The binder covered a patch of a Methanobacterium PRC-barrel domain-containing protein built mostly from strands. Hydrophobic and polar side chains lay together there, bordered by a pair of helical aspartates and by the chain's C-terminal helix and tail.

Target sequence: MKVSDFIGMKVIDSEAREVGKVEDLAVTIKECLVEQIFIATGSTLSKKYFAVKEEDIAAIGDYVQLKFNGEALENKIKVDKLDDLAPKESRFKNLEGKVVLAKEGVEIGKIQDMAIDPEGCLIHNVIISMGGTFNRKQFLISSDDIAEIGDYMILKLSKEQIEQMAVD

The starting binder, a nanobody (VHH): QLQLQESGPGLVKPSETLSLTCTVSGGSSFGYYFYNSWIRQPPGKGLEWIGHIFYRDRTTYNPSLKNRVTISVDTSKNQFSLKLSSVTAADTAVYYCAREDLFSDDSDSRGQGTLVTVSS

The two are predicted to dock like this:
Amino acid sequence: MKVSDFIGMKVIDSEAREVGKVEDLAVTIKECLVEQIFIATGSTLSKKYFAVKEEDIAAIGDYVQLKFNGEALENKIKVDKLDDLAPKESRFKNLEGKVVLAKEGVEIGKIQDMAIDPEGCLIHNVIISMGGTFNRKQFLISSDDIAEIGDYMILKLSKEQIEQMAVD
Amino acid sequence: QLQLQESGPGLVKPSETLSLTCTVSGGSSFGYYFYNSWIRQPPGKGLEWIGHIFYRDRTTYNPSLKNRVTISVDTSKNQFSLKLSSVTAADTAVYYCAREDLFSDDSDSRGQGTLVTVSS
Repeated sequence: MKVSDFIGMKVIDSEAREVGKVEDLAVTIKECLVEQIFIATGSTLSKKYFAVKEEDIAAIGDYVQLKFNGEALENKIKVDKLDDLAPKESRFKNLEGKVVLAKEGVEIGKIQDMAIDPEGCLIHNVIISMGGTFNRKQFLISSDDIAEIGDYMILKLSKEQIEQMAVD
Repeated sequence: QLQLQESGPGLVKPSETLSLTCTVSGGSSFGYYFYNSWIRQPPGKGLEWIGHIFYRDRTTYNPSLKNRVTISVDTSKNQFSLKLSSVTAADTAVYYCAREDLFSDDSDSRGQGTLVTVSS
């Protein structure tokens, strides 16, 4: 499943009551981990956020079903800003659009998305977009292809290797 | 229509290598956007993703298994394979092969599964 398809999914409690929507994820790309899933609850004008982990998830289908009922969820720590739950650099929405460099230090694209197993809390691949408006292409990398992540993501792959992987 | 079928020994001795093959019919065994995956379900437990192969020869593995797993493709036979080394009783499970198209609304295709027992 892509993170872009997971974000915005409706979240229900153990009694099938709607509690919110998936807002964002905290990830550790080099360890292939989805660390936390952030749920937005309340109205647009009074949103609150709380975090869940793998052990809190009963199933993922058309909805994210949690193992807890509404009473247990009322006892979870809720915050006004995601910054109080996780650092910006670990959150998918702040990783999306990060510039990606080939091994030579040449810009080749940006983080577009991630392929995940949200029930298992694993990252399968990072999805990179490259090219122009009419020739935009995508390719997949694994954590083993990553040399470093900072202000940029630097790959172990050459530009030529990347171009051979990118397809329409 | 796409069909996947697991094959291999149902019994493996401890410390040996578990080896399974998935035969793909009604389609190609690889593609740029296709995951060819191995998944297992230990008795009384949930599904565990083992890993997948994409772009013909690129792999991503579950970190808990990474040191013991190899996934490969034989495009001439429309097959992909799992090798899991140094098995223990904890590796007893039903093993499934699967295909996922990441960039379409295609539903996952999965084989019927094969039980592999690790026992003396």

Numbering runs sequentially along each chain and follows no antibody scheme. All structures and binding outcomes here were predicted, and none was measured.

At the start, the binder's CDR1 reached target V167 through Y32 and Y33, and the strands through Y35. CDR2 stretched from target H124 and N125 across L140 to M165, while CDR3 laid L102 and F103 around target I127. Binder R58 and K66 formed salt bridges with target D145 and D144, respectively. Each mutant was built on the best design so far, the incumbent, and compared with it.

The binder with H52N and T60S, both in CDR2, was predicted to bind more avidly than the starting design. H52 had rested against target H124 and hydrogen-bonded to N125, and asparagine kept only the bond. Serine kept T60's hydrogen bond to the target's H124 backbone, but gave up its bond to N125 and its packing against H124 and S142. Elsewhere, binder F103 gained target L140, while binder Y33, Y35 and W49 lost some contact. Smaller polar residues may have fitted this polar spot better, though neither substitution could be credited alone. Both were carried forward.

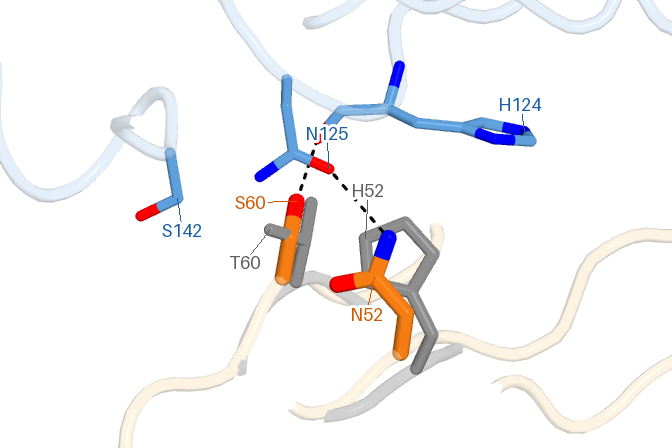
H52N and T60S beside target H124, N125 and S142, with old side chains in gray, new ones in orange and target residues in blue. Only one of the repeated predictions is pictured each time, with dashes for its possible hydrogen bonds; a bond that most other predictions lack is treated as absent in the text.

F103L, in CDR3, was flagged as a possible affinity loss. Phenylalanine had covered target Q138 and L140, whereas leucine reached only Q138, and binder Y35 also slipped off L140. The broad ring probably buried this part of the strand more fully. The incumbent stayed.

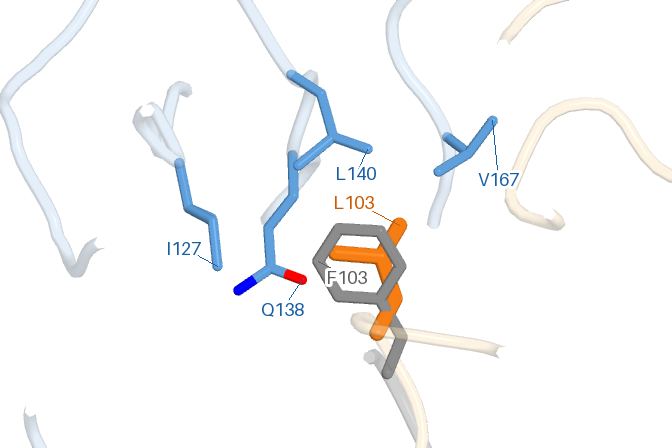
F103L with target I127, Q138, L140 and V167.

Were the binder to take on S60N in CDR2 together with F103L, the modelled result would be a large loss of binding. The old residues had bonded to the target's H124 backbone and covered its Q138 and L140, but the mutant could not be placed reliably. Since F103L alone had cost less, asparagine likely added to the damage, perhaps by crowding a site that suited serine.

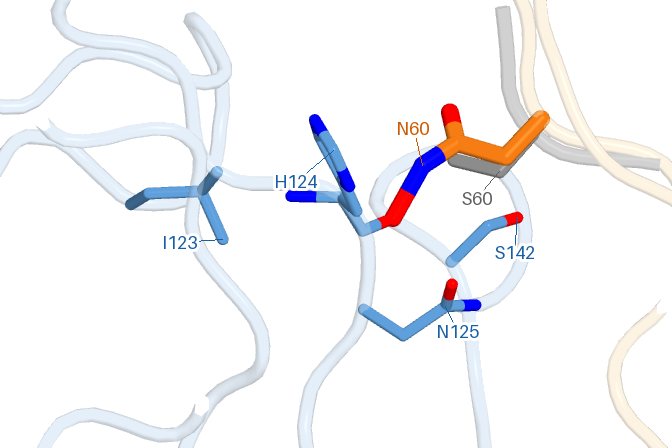
S60N near target I123, H124, N125 and S142.

With F54I in CDR2, the binder was expected to bind far less avidly than the incumbent. The ring had lain against target L140 and I141, and no dependable arrangement of the complex emerged without it. Isoleucine is also hydrophobic, so the flat aromatic shape may have been what mattered.

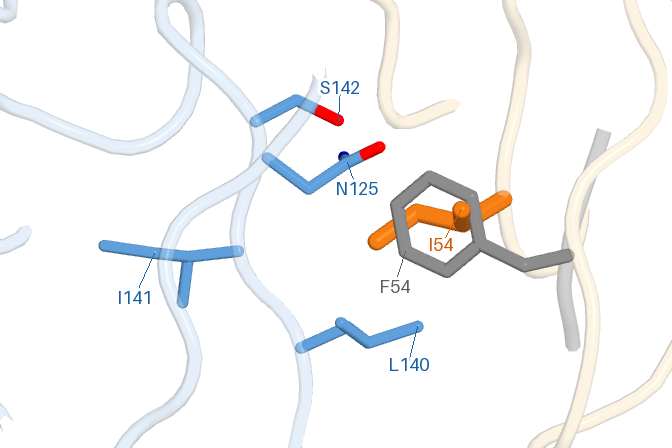
F54I with target N125, L140, I141 and S142.

R58Y, in CDR2, drew a flag for a large predicted affinity loss. Arginine had paired with target D145 and leaned on M165. The mutant's position was too uncertain for its contacts to be read, but a neutral tyrosine cannot form that salt bridge, which was a plausible cause.

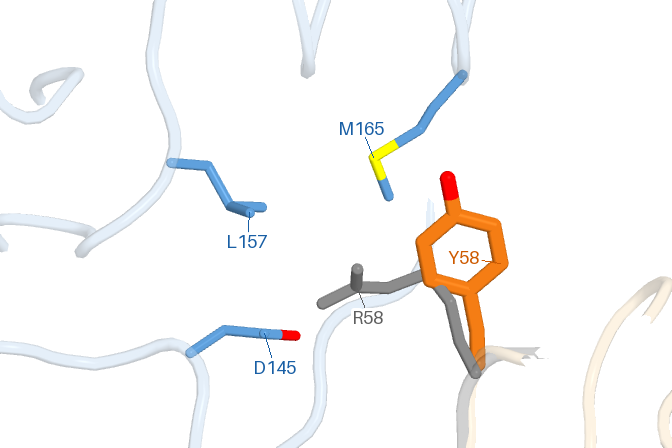
R58Y, with the mutant laid onto the earlier design's pose, beside target D145, L157 and M165.

Giving the binder Y33Q in CDR1 produced essentially no change in computed binding. Tyrosine had only grazed target V167 and D168, and glutamine found no lasting partner. Binder L102 traded target A115 for I127, binder F103 left target L140, and binder D105 came near the like-charged target D5. Position 33 apparently contributed little in this background, and the tyrosine was retained.

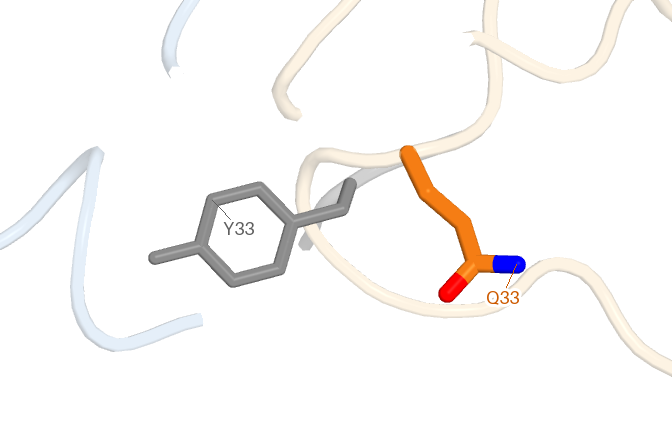
Y33Q, with the old binder laid onto the new pose and no target residue close enough to draw.

The binder carrying L102Q in CDR3 was predicted to hold the target much less avidly than the incumbent. Leucine had nestled against target A115 and L140 while its backbone hydrogen-bonded to K2. The mutant yielded no trustworthy binding geometry. A polar amide is costly to bury against nonpolar side chains, which may explain the loss.

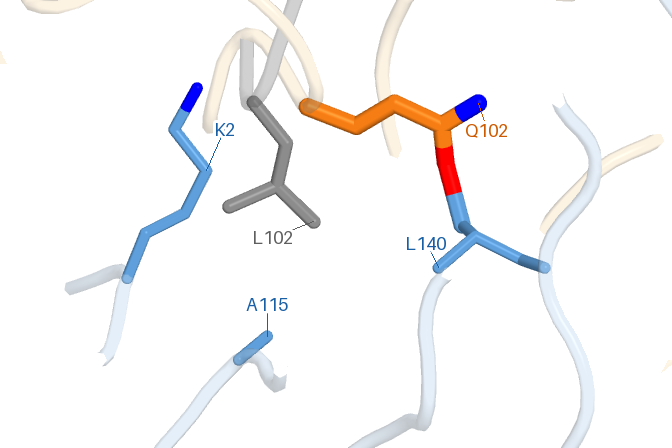
L102Q with target K2, A115 and L140.

Y32E, in CDR1, was flagged as probably neutral for affinity. Tyrosine had skimmed target Q164 and M165, and glutamate merely brushed V167. Such indifference to a new charge suggested an exposed position on the rim. The substitution was not kept.

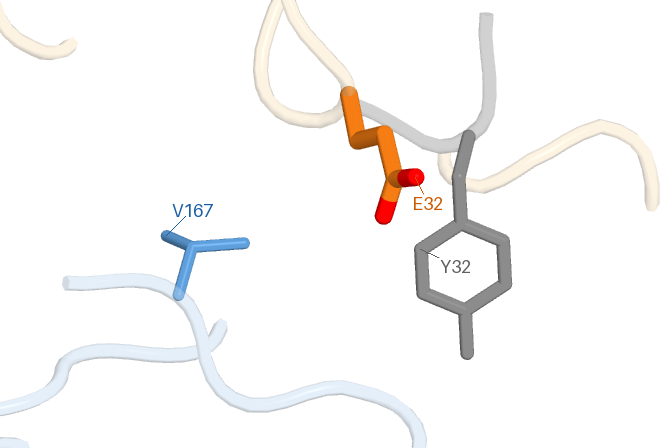
Y32E near target V167, with the old binder laid onto the new pose.

Were Y55F introduced in CDR2, predicted binding would stay about the same. Removing the hydroxyl ended a hydrogen bond to the target's L140 backbone, and packing against L140 went too. The ring held on to target M165 and added Q164, while binder R58 gained target L157. These gains may have offset the losses, and the incumbent remained.

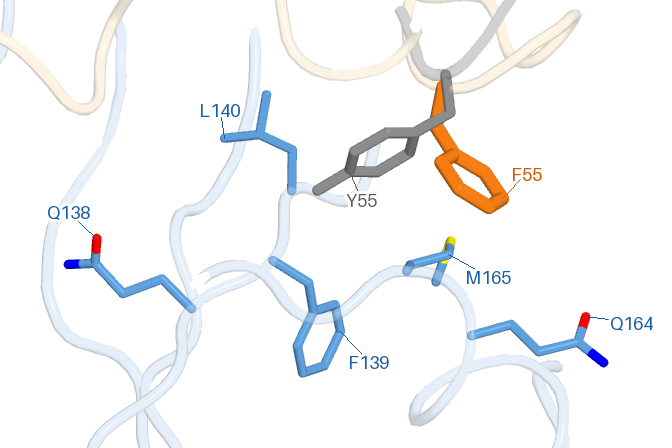
Y55F with target Q138, F139, L140, Q164 and M165.

The binder combining Y55F with R58E was expected to bind far less avidly than the incumbent. Y55 had bonded to the target's L140 backbone and R58 had paired with its D145, but the mutant settled into no convincing pose. Because Y55F alone had been neutral, suspicion fell on R58E, which would set one negative charge against another.

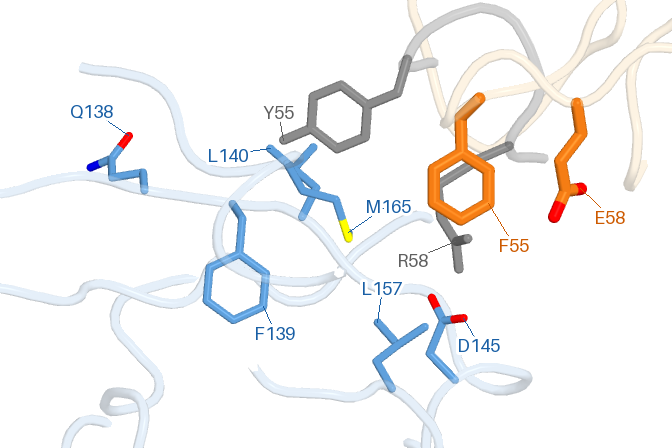
Y55F and R58E with target residues including L140, D145, L157 and M165.

Y35L, in CDR1, was flagged as a possible affinity gain. Tyrosine had hydrogen-bonded to target N125 and touched L140, whereas leucine simply packed against N125. Other binder residues gained contacts: F54 with target S142, Y55 with target F139, and L102 with target I127. The shorter side chain may have let the surrounding loops settle closer, repaying the lost hydrogen bond. This mutant became the incumbent.

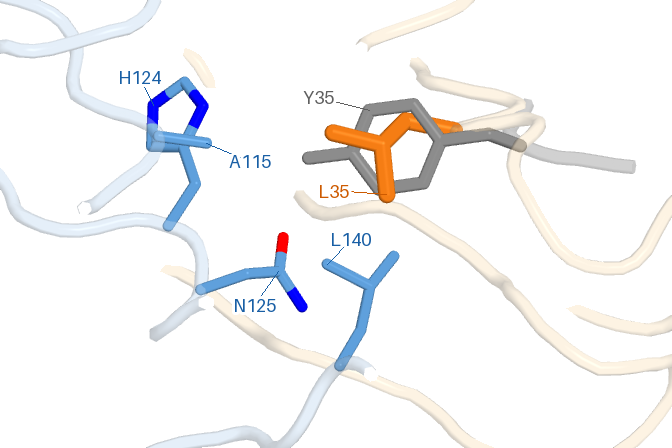
Y35L with target A115, H124, N125 and L140.

Adding Y55F to this new incumbent left modelled binding about where it was. Tyrosine had contacted target F139, L140 and M165 and bonded to the L140 backbone, while phenylalanine lay against Q164 and M165. The hydroxyl again looked dispensable, but removing it brought no advantage, so Y55 stayed.

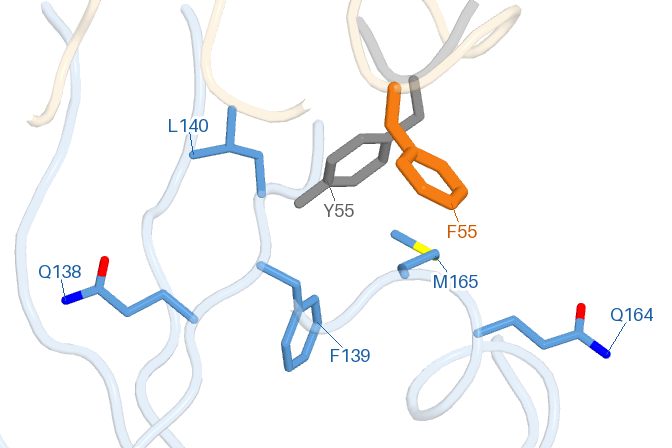
Y55F in the L35 background, with target Q138, F139, L140, Q164 and M165.

With R58Y and T59S in CDR2, the binder was predicted to bind far less avidly than the incumbent. Serine preserved position 59's backbone hydrogen bond to target S142. Tyrosine preserved arginine's packing against target L157 and M165, but the D145 salt bridge vanished, and binder Y55 lost its hold on target F139 and L140. T59S was not tested alone, yet the result agreed with the other replacements of R58: packing seemed unable to stand in for the positive charge.

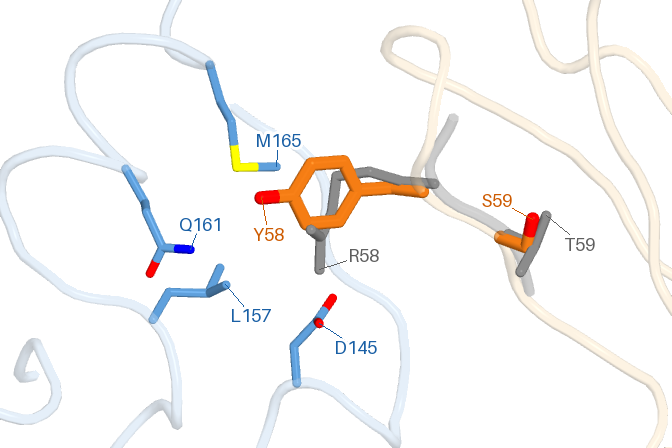
R58Y and T59S with target D145, L157, Q161 and M165.

Y32A, in CDR1, earned a flag for a predicted gain in affinity. Alanine touched target V167, as tyrosine had in the incumbent. Its neighbour Y33 gained a hydrogen bond to target Q138, and binder Y55 left target F139 and L140 to bond with the Q164 backbone. The unchanged contact at position 32 did not explain the gain, though shedding the ring may have let nearby residues rearrange. Y32A was carried forward.

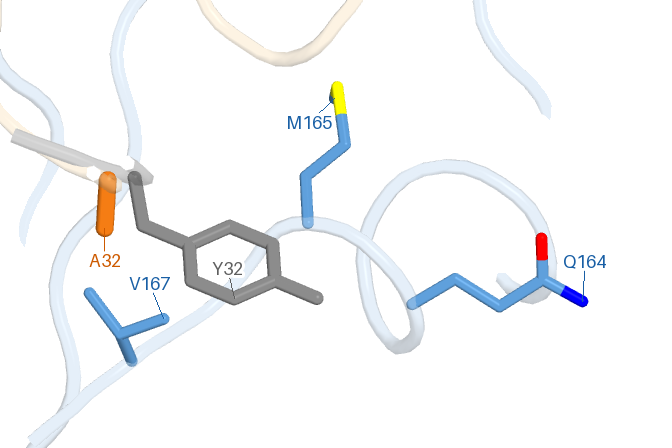
Y32A with target Q164, M165 and V167.

Were the binder to take on A32K in CDR1 and F54Y in CDR2, the computed result would be no real change in binding. Lysine still touched target V167. Tyrosine kept the ring on target L140 and exchanged packing against I141 and S142 for a hydrogen bond to the S142 backbone. Binder Y33 and Y55 lost their bonds to the target backbone, and binder R58 lost target L157. The substitutions could each have been neutral or could have cancelled out, and neither was kept.

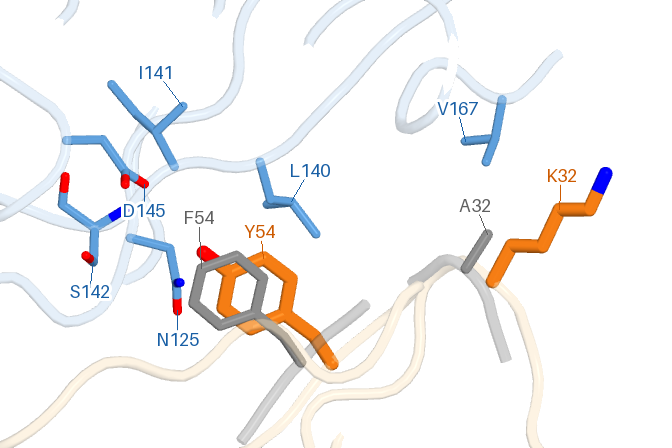
A32K and F54Y with target N125, L140, I141, S142, D145 and V167.

The best design overall carried Y32A, Y35L, H52N and T60S. It was predicted to bind far better than the start, with moderate confidence in its modelled interface.

Final sequence: QLQLQESGPGLVKPSETLSLTCTVSGGSSFGAYFLNSWIRQPPGKGLEWIGNIFYRDRTSYNPSLKNRVTISVDTSKNQFSLKLSSVTAADTAVYYCAREDLFSDDSDSRGQGTLVTVSS

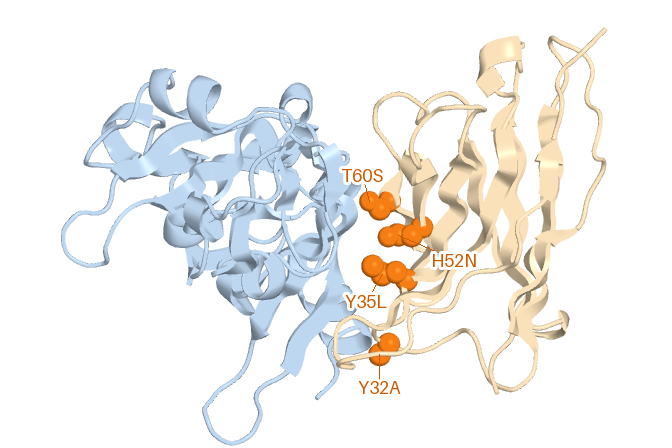
The whole final complex, with the target in pale blue, the binder in pale orange and the side chains that differ from the start as orange spheres.

Taken together, the predictions favored an interface carried by binder positions 54, 58, 102 and 103. They called for arginine at 58 opposite target D145, an aromatic ring at 54 over target L140, leucine at 102 against target A115, I127 and L140, and phenylalanine at 103 by target I127 and Q138. Around these they favored smaller side chains: alanine at 32, leucine at 35, and the pair of asparagine at 52 and serine at 60 facing target N125 and H124. Binder positions 33 and 55 tolerated glutamine and phenylalanine, respectively, where tested. The changes the predictions advised against were removing or reversing the charge at 58, trading the rings at 54 or 103 for aliphatic side chains, making 102 polar and, probably, enlarging 60 to asparagine.